# Nanobody variants against fructose-6-phosphate aldolase

The target was fructose-6-phosphate aldolase from Bacteroidota, possibly a single domain of it.

Target sequence: MYILKVKGKAKIPDYIQIRDDNFVLVAYFRADRPLKNIEKFGFEGKEEALEALIKELPFGKPQKLEL

Starting nanobody, numbered sequentially along the chain: EVQLVESGGGLVQAGGSLRLFCAASGFTFSNYDVAWLRQAPGKRREWVAYIDYDGNPAYADSVRDRFTISRDNAKNTVSLQMNSLKPEDTAIYFCAAEKRVIVDRTDFGSDLEHWGQGTQVTVSS

Predicted complex (target, then binder):
Amino acid sequence: MYILKVKGKAKIPDYIQIRDDNFVLVAYFRADRPLKNIEKFGFEGKEEALEALIKELPFGKPQKLEL
Amino acid sequence: EVQLVESGGGLVQAGGSLRLFCAASGFTFSNYDVAWLRQAPGKRREWVAYIDYDGNPAYADSVRDRFTISRDNAKNTVSLQMNSLKPEDTAIYFCAAEKRVIVDRTDFGSDLEHWGQGTQVTVSS
């Protein structure tokens, strides 16, 4: 899977996209909020690692998600 | 009614250049982020380049410094200038547009994401 941080502008906040191995969009949520319902994506028990990853992500550059 | 159409693909010798275009109809790119992806025979699709709705670009490491993505909102197009092409750049190239929204979501591919049918780029040695 891939993770992508997209930069906000004005009143639009920064967002996170989760995409599958074929680059199909799976999840879309605000980067600055606590993560919710992440068990649907197989990240149960990895919330802190995912939050730390999101803080470090460059904007606009998909990264391989290997949590 | 909504379409993305890629164009500009073709056959080129290694070291050559091509310019791809992604044209939108039925919607405007002004609130969309646009990506170029590519898929070589027998491989999964991979991300190539991205330009956000505000014009900020990003590139995969394999194409950095060789490819340039740009947008022209007045013409409702996004383009990918590909220089110094290599045989490993041979692939079908797709553009994809994602609408910016301000609500969280976890549903799959909806009316917020559009894909083109692709254009073939072949780089001979």
């Amino acid at each position: 899977m891939y993770i992508l941080k997209v930069k906000g502008k004005a009143k639009i906040p920064d967002y996170i996209q989760i995409r599958d191995d074929n680059f199909v969009l799976v999840a879309y949520f605000r980067a600055d909020r606590p993560l919710k319902n992440i068990e649907k994506f197989g990240f149960e028990g990895k919330e802190e690692a995912l939050e730390a990853l999101i803080k470090e992500l460059p904007f606009g550059k998909p990264q391989k998600l290997e949590l | 009614e909504v379409q993305l159409v890629e164009s500009g693909g073709g056959l080129v010798q290694a070291g050559g250049s091509l310019r791809l275009f992604c044209a939108a109809s039925g919607f405007t790119f002004s609130n969309y982020d646009v990506a170029w992806l590519r898929q070589a025979p027998g491989k999964r699709r991979e991300w190539v380049a991205y330009i956000d709705y505000d014009g900020n670009p990003a590139y995969a490491d394999s194409v950095r410094d060789r490819f340039t993505i740009s947008r022209d909102n007045a013409k409702n197009t996004v383009s990918l200038q590909m220089n110094s092409l290599k045989p490993e750049d041979t692939a079908i190239y797709f553009c994809a547009a994602e609408k910016r929204v301000i609500v969280d979501r976890t549903d799959f591919g909806s009316d917020l994401e559009h894909w083109g049918q692709g254009t073939q780029v072949t780089v001979s040695s």

All structures and outcomes below were computer predictions, and none was checked by experiment.

## Round 1: R100D + V101L

The CDR3 edits R100D + V101L were predicted to diminish binding and were dropped. Binder R100 had rested against target V6 and hydrogen-bonded to the K7 backbone, while binder V101 met target Y28 through packing and a backbone hydrogen bond. The variant could not be placed reliably, and the effects of charge reversal and added bulk could not be separated.

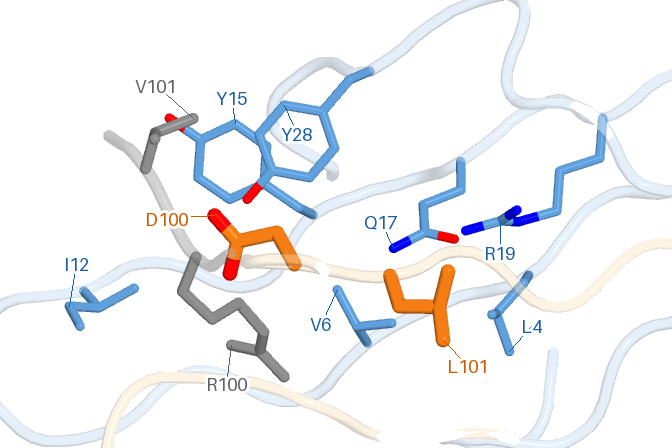
R100D + V101L laid onto the earlier pose, with old side chains gray, new ones orange and target residues, including V6 and Y28, blue. In every panel, a dashed line is a polar contact in that particular model; a bond that most other predictions lack is treated as absent in the text.

## Round 2: F108L

F108L, in CDR3, was predicted to be tolerated but offered no gain, so F108 stayed. The phenylalanine had packed against target strand residue V26, whereas leucine met neighboring L25, as did binder E98. One hydrophobic contact apparently substituted for another.

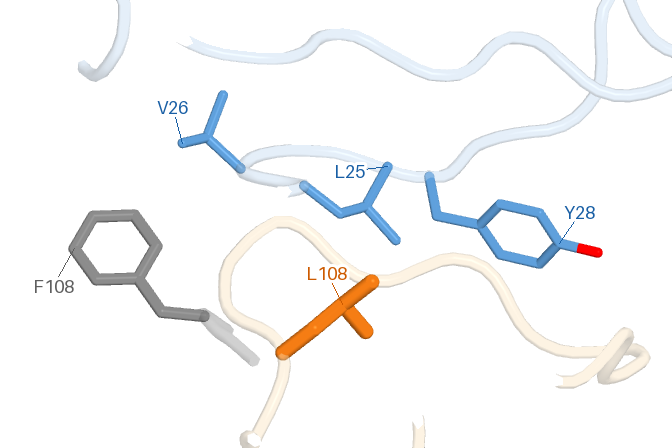
F108L beside target L25, V26 and Y28.

## Round 3: V101I + D104S

The calculation disfavored V101I + D104S, and the working design was unchanged. Within CDR3, V101 had engaged target Y28, while D104 lay against target F29 and hydrogen-bonded to the R30 backbone. No dependable pose emerged to show whether the larger isoleucine or the shorter, uncharged serine suited this strand less.

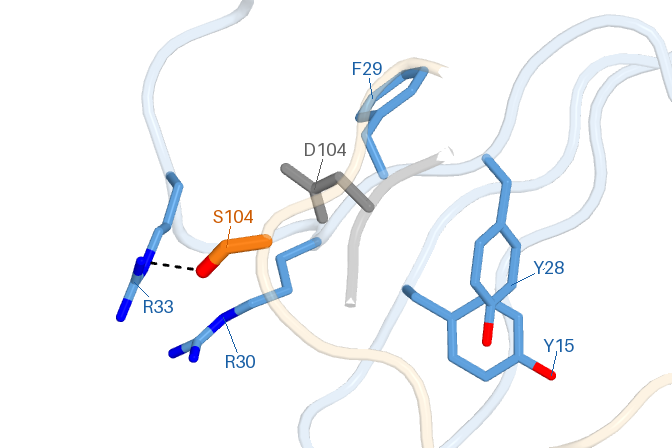
D104S with target Y28, F29, R30 and R33.

## Round 4: I102V

Predicted binding was essentially unchanged by the CDR3 edit I102V, which was not kept. Like isoleucine, valine packed against target loop residue I12 and made a backbone hydrogen bond to target Y15. Isoleucine's extra carbon therefore seemed dispensable.

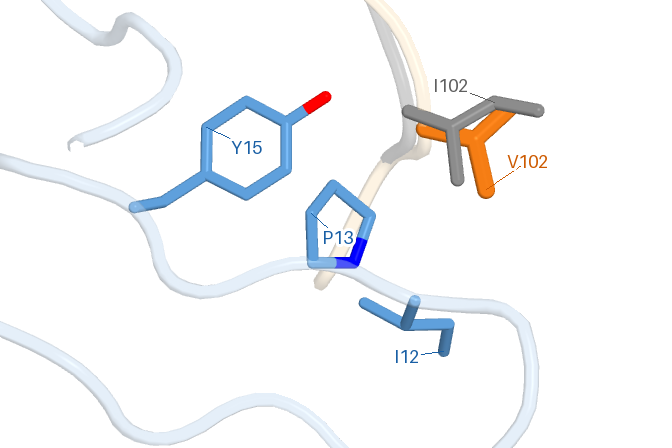
I102V near target I12, P13 and Y15.

## Round 5: Y53F + R100T

Y53F + R100T was expected to hurt and was set aside. Both original residues had hydrogen-bonded to the backbone of a target loop, CDR2 residue Y53 at K9 and CDR3 residue R100 at K7. The variant had no reliable pose, and this round alone could not assign the loss to either edit.

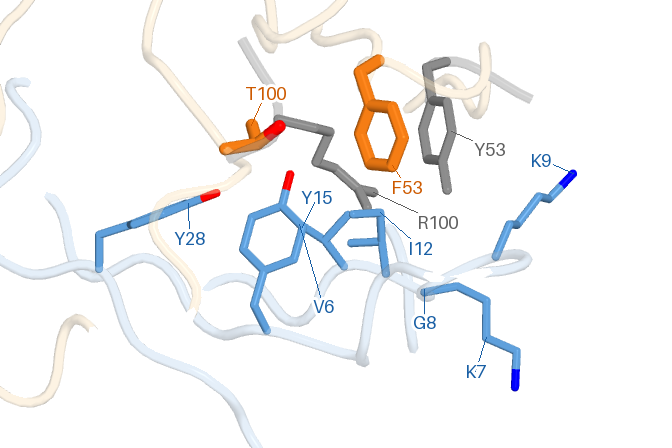
Y53F + R100T with target V6, K7, K9 and I12.

## Round 6: Y53F

Y53F alone was predicted to boost binding greatly and entered the working design. Removing the hydroxyl cost the hydrogen bond to the target K9 backbone, but the ring still lay against K9 and I12, and binder framework residue R45 gained packing with target F23. A plain aromatic ring may have better suited the nonpolar parts of that loop. The result also implicated R100T in the previous round's loss.

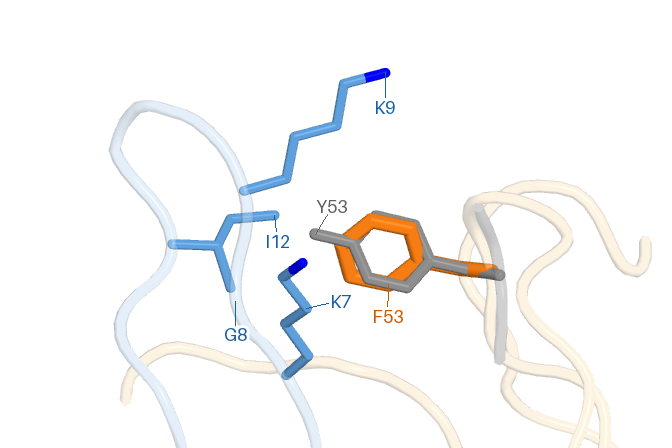
Y53F beside target K7, G8, K9 and I12.

## Round 7: T106V

The CDR3 edit T106V was predicted to be damaging and was discarded. Threonine had contacted target helix residue F41, but valine met target Y28 instead, and binder R45 lost its packing with target F23. Because the two side chains are similar in size, the threonine hydroxyl may have helped position the loop.

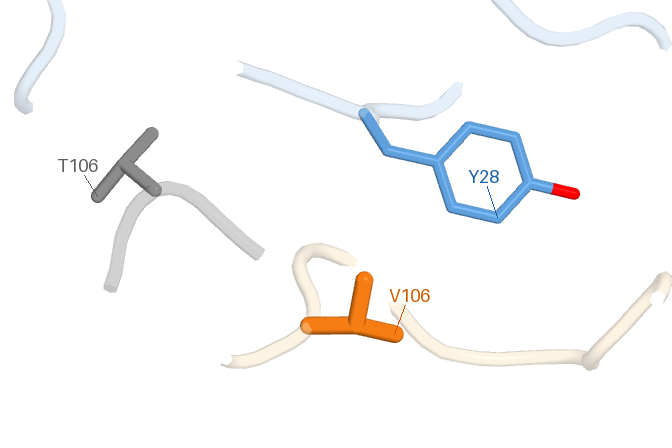
T106V with target Y28, the earlier binder laid onto the new pose.

## Round 8: R105E

R105E, a charge reversal in CDR3, was disfavored by the calculation, and the working design kept arginine. A backbone-to-backbone hydrogen bond with target Y28 gave way to packing against F29. Binder R44 gained contact with target D21, but binder V101 lost its hydrogen bond to Y28, and binder R45 and E98 stopped packing against target F23 and R19, respectively. A looser hold on the Y28 strand was a plausible cause.

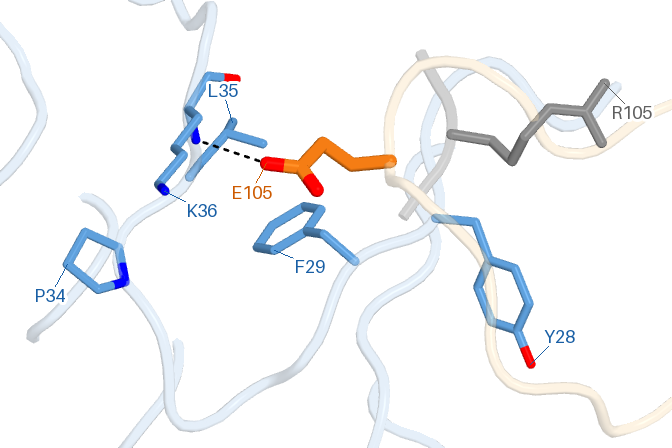
R105E among target Y28, F29, P34, L35 and K36.

## Round 9: E98R

E98R, in CDR3, was predicted to diminish binding sharply and was rejected. Glutamate had formed a salt bridge with target strand residue R19. Arginine reached target L25 but put a positive charge beside R19, probably causing repulsion. Binder R45 also lost its contacts with target N22 and F23, and binder Y50 left target V6.

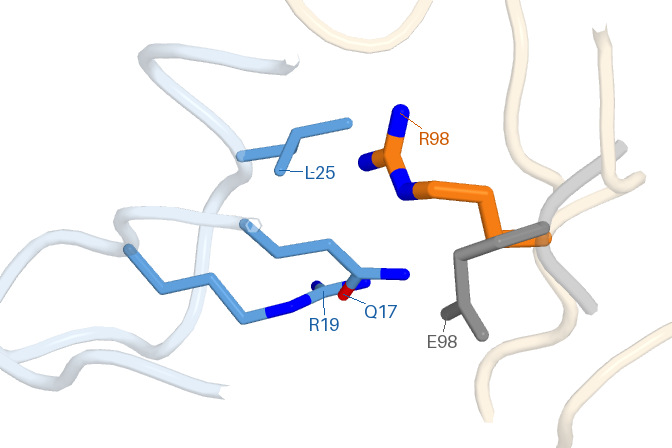
E98R with target Q17, R19 and L25.

## Round 10: E113M

The calculation strongly disfavored the CDR3 edit E113M, so glutamate remained. It had supplied a salt bridge to target R19 and a hydrogen bond to the L25 backbone, whereas methionine only packed against target V24. The pose shifted, adding contacts with target Y2, N22 and F23 but breaking those of binder R45. Nonpolar packing appeared to be a poor substitute for this polar anchor.

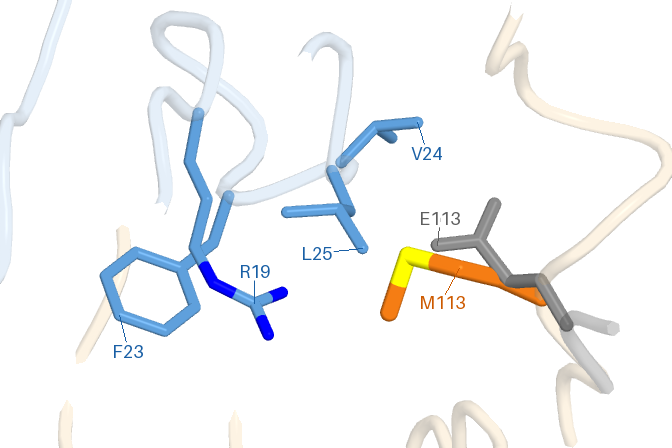
E113M near target R19, V24 and L25, the earlier binder laid onto the new pose.

## Round 11: R100D + V101L

Applied to the working design containing F53, R100D + V101L was expected to hurt severely and was dropped. Binder R100 had still engaged target V6 and K7, and binder V101 target Y28. As in round 1, the variant's placement was too uncertain to describe new contacts.

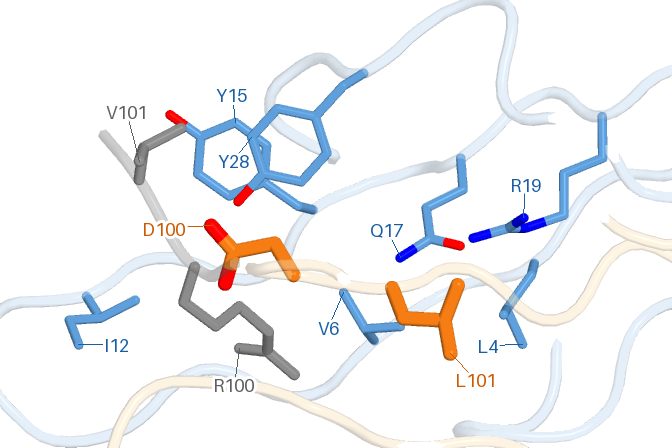
R100D + V101L laid onto the earlier pose, with target V6, Y15 and Y28.

## Round 12: R105F + E113Y

R105F + E113Y was predicted to be highly damaging and was not retained. Aromatic residues replaced binder R105, whose backbone had paired with target Y28, and binder E113, which had held target R19 and L25. No trustworthy pose resulted. Losing the carboxylate may have contributed, as in round 10, although neither edit was tested alone.

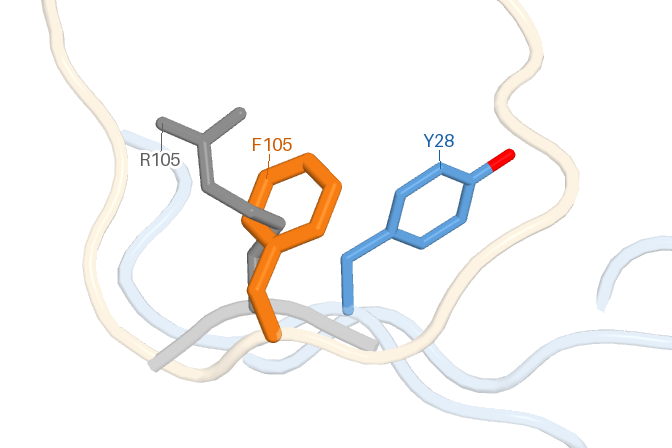
R105F beside target Y28.

## Round 13: E98V

E98V was predicted to be advantageous and was carried forward. Valine gave up the salt bridge with target R19 and only grazed Q17, R19 and L25, so the contacts did not explain the gain. Possibly a small nonpolar residue avoided the cost of partly burying a charge, while binder E113 still paired with R19.

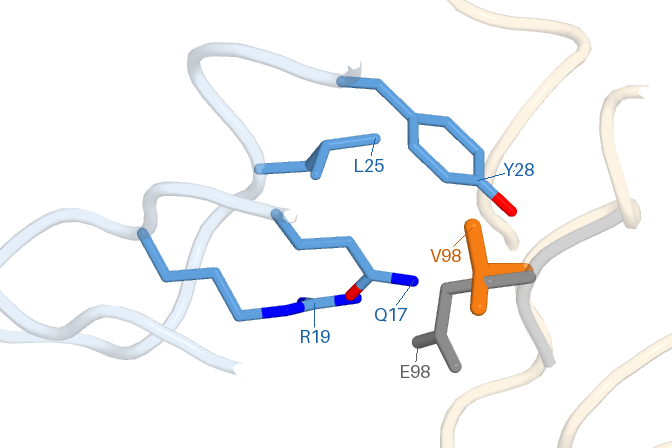
E98V with target Q17, R19, L25 and Y28.

## Round 14: E113D

E113D was predicted to diminish binding greatly, leaving the working design as it was. Aspartate kept the salt bridge to target R19 but lost both the hydrogen bond and the packing with target L25. In the shifted pose, binder Y50 and F53 gained contacts, while framework R45 lost target F23 and framework W47 lost target L4 and R19. Charge alone seemed insufficient without glutamate's reach.

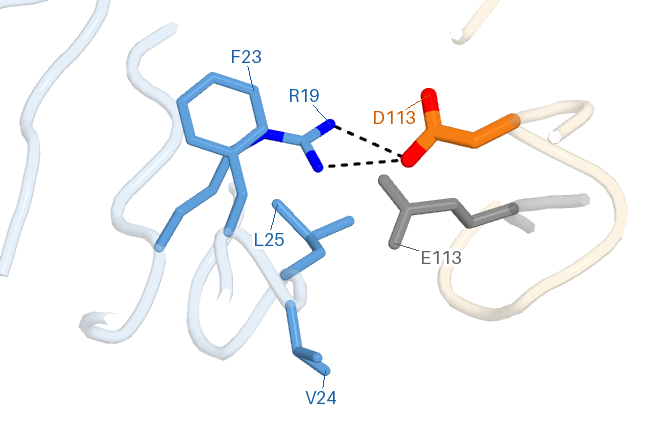
E113D near target R19, F23, V24 and L25.

## Round 15: R105E + D107L

The calculation favored R105E + D107L, and both CDR3 edits joined the working design. Neither old residue had a persistent target contact at this stage. Binder E105 only brushed target Y28 and F29, but binder L107 packed against Y28 and paired with its backbone. Binder V103 and T106 gained packing with target Y28 and F29, respectively, and binder D104 formed a salt bridge with target R30. Binder R44 lost its salt bridge to target D21, and binder R100 its contact with target I12.

CDR3 appeared to fit more closely along the target strand. Leucine was a plausible contributor, since R105E alone had been disfavored, but that test used an earlier design and D107L was never isolated.

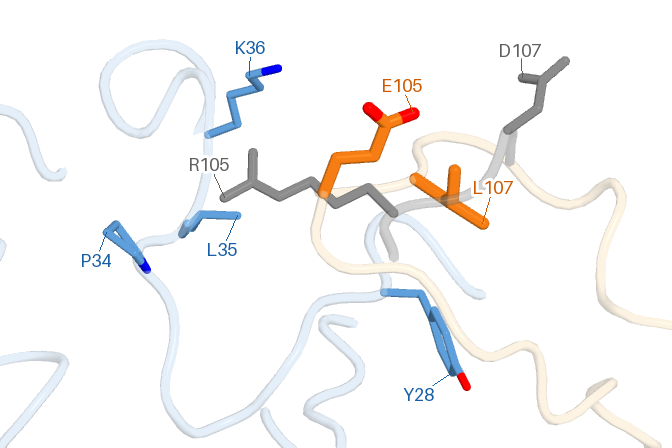
R105E + D107L with target Y28, P34, L35 and K36.

## Round 16: D33E

The CDR1 edit D33E was expected to hurt and was left out. Aspartate had scarcely reached target strand residues V6 and Q17, whereas glutamate packed against V6 and hydrogen-bonded to Q17. However, binder Y50 and R100 lost contact with V6, and R100 replaced binder F53 against target I12. The longer side chain may have displaced more useful packing.

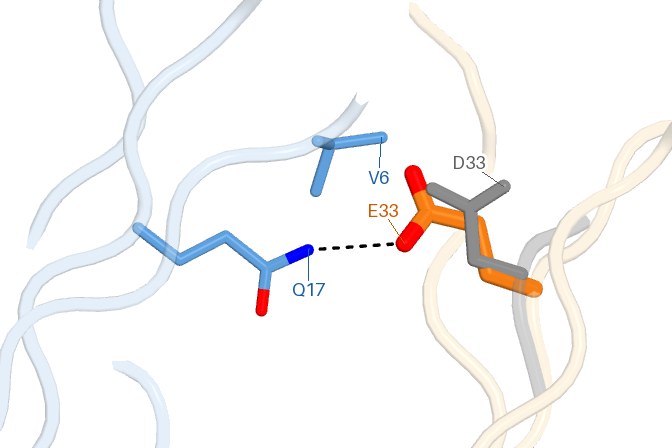
D33E beside target V6 and Q17.

## Round 17: V98Q + F108Y

V98Q + F108Y was strongly disfavored by the calculation and was discarded. Glutamine hydrogen-bonded to target Q17 and packed against L25 and Y28, where valine had made little contact. Binder F108 had by then settled against target A27, K36, N37 and F41. Tyrosine kept the last two, added target K40 and hydrogen-bonded to the N37 backbone.

Meanwhile, binder R45 lost target N22 and F23, and binder W47 lost target L4. The new polar contacts may have come at the framework's expense, though neither edit could be singled out.

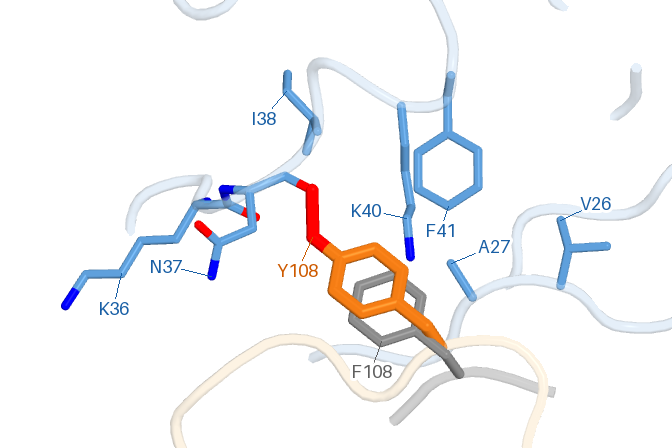
F108Y among target A27, K36, N37, K40 and F41.

## Round 18: R100D + V101L

On this working design, R100D + V101L was predicted to be severely damaging and was rejected. Binder R100 had held target V6 and K7, and the binder V101 backbone had hydrogen-bonded to target Y15 and Y28. The variant again lacked a credible pose. A short, acidic aspartate probably could not reproduce arginine's contacts, but a cost from leucine remained possible.

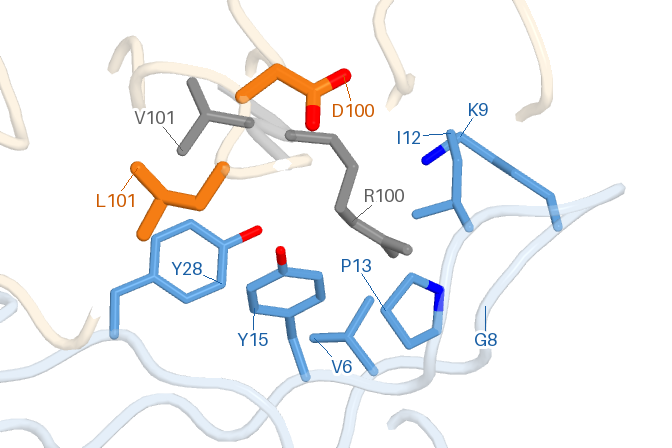
R100D + V101L laid onto the earlier pose, with target V6, K9, I12, Y15 and Y28.

## Final design and interface preferences

The best design came from round 15 and carried Y53F + E98V + R105E + D107L. It was predicted to bind far better than the starting nanobody, and its interface was modelled with confidence.

Final sequence: EVQLVESGGGLVQAGGSLRLFCAASGFTFSNYDVAWLRQAPGKRREWVAYIDFDGNPAYADSVRDRFTISRDNAKNTVSLQMNSLKPEDTAIYFCAAVKRVIVDETLFGSDLEHWGQGTQVTVSS

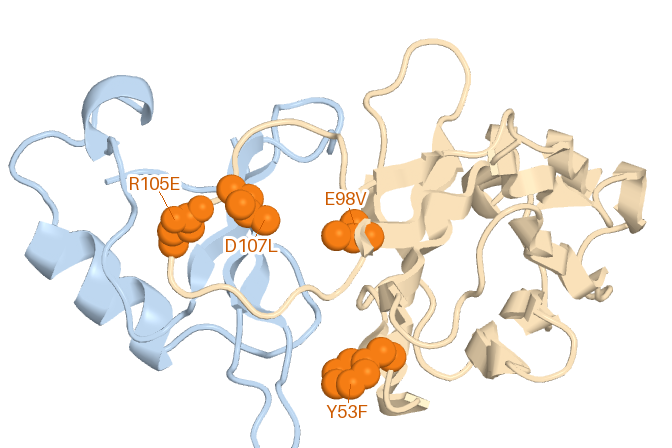
The whole final complex, with the target pale blue, the binder pale orange and side chains that differ from the start as orange spheres.

The predictions favored a CDR3 that followed the target strands, with hydrophobic V101, V103, L107 and L112 around target Y28 and backbone hydrogen bonds to target Y15, V26 and Y28. They preferred phenylalanine at binder position 53 against target I12, a small nonpolar residue at 98, and glutamate at 113 reaching both target R19 and L25. They also supported keeping binder R100 against target V6 and K7, although it was never edited alone. Slightly smaller hydrophobic residues were tolerated at binder positions 102 and 108 in the starting design.

Binder framework residues L37, R45, W47 and W115 surrounded target F23, and acidic binder residues D54, D61 and D104 paired with target K9, K61 and R30, respectively. None of these was tested individually.

The calculations argued against a positive charge at binder position 98, a shorter or uncharged residue at 113, a longer acid at 33 and valine at 106. They also tended to disfavor new local contacts that came with lost packing around target V6 or F23.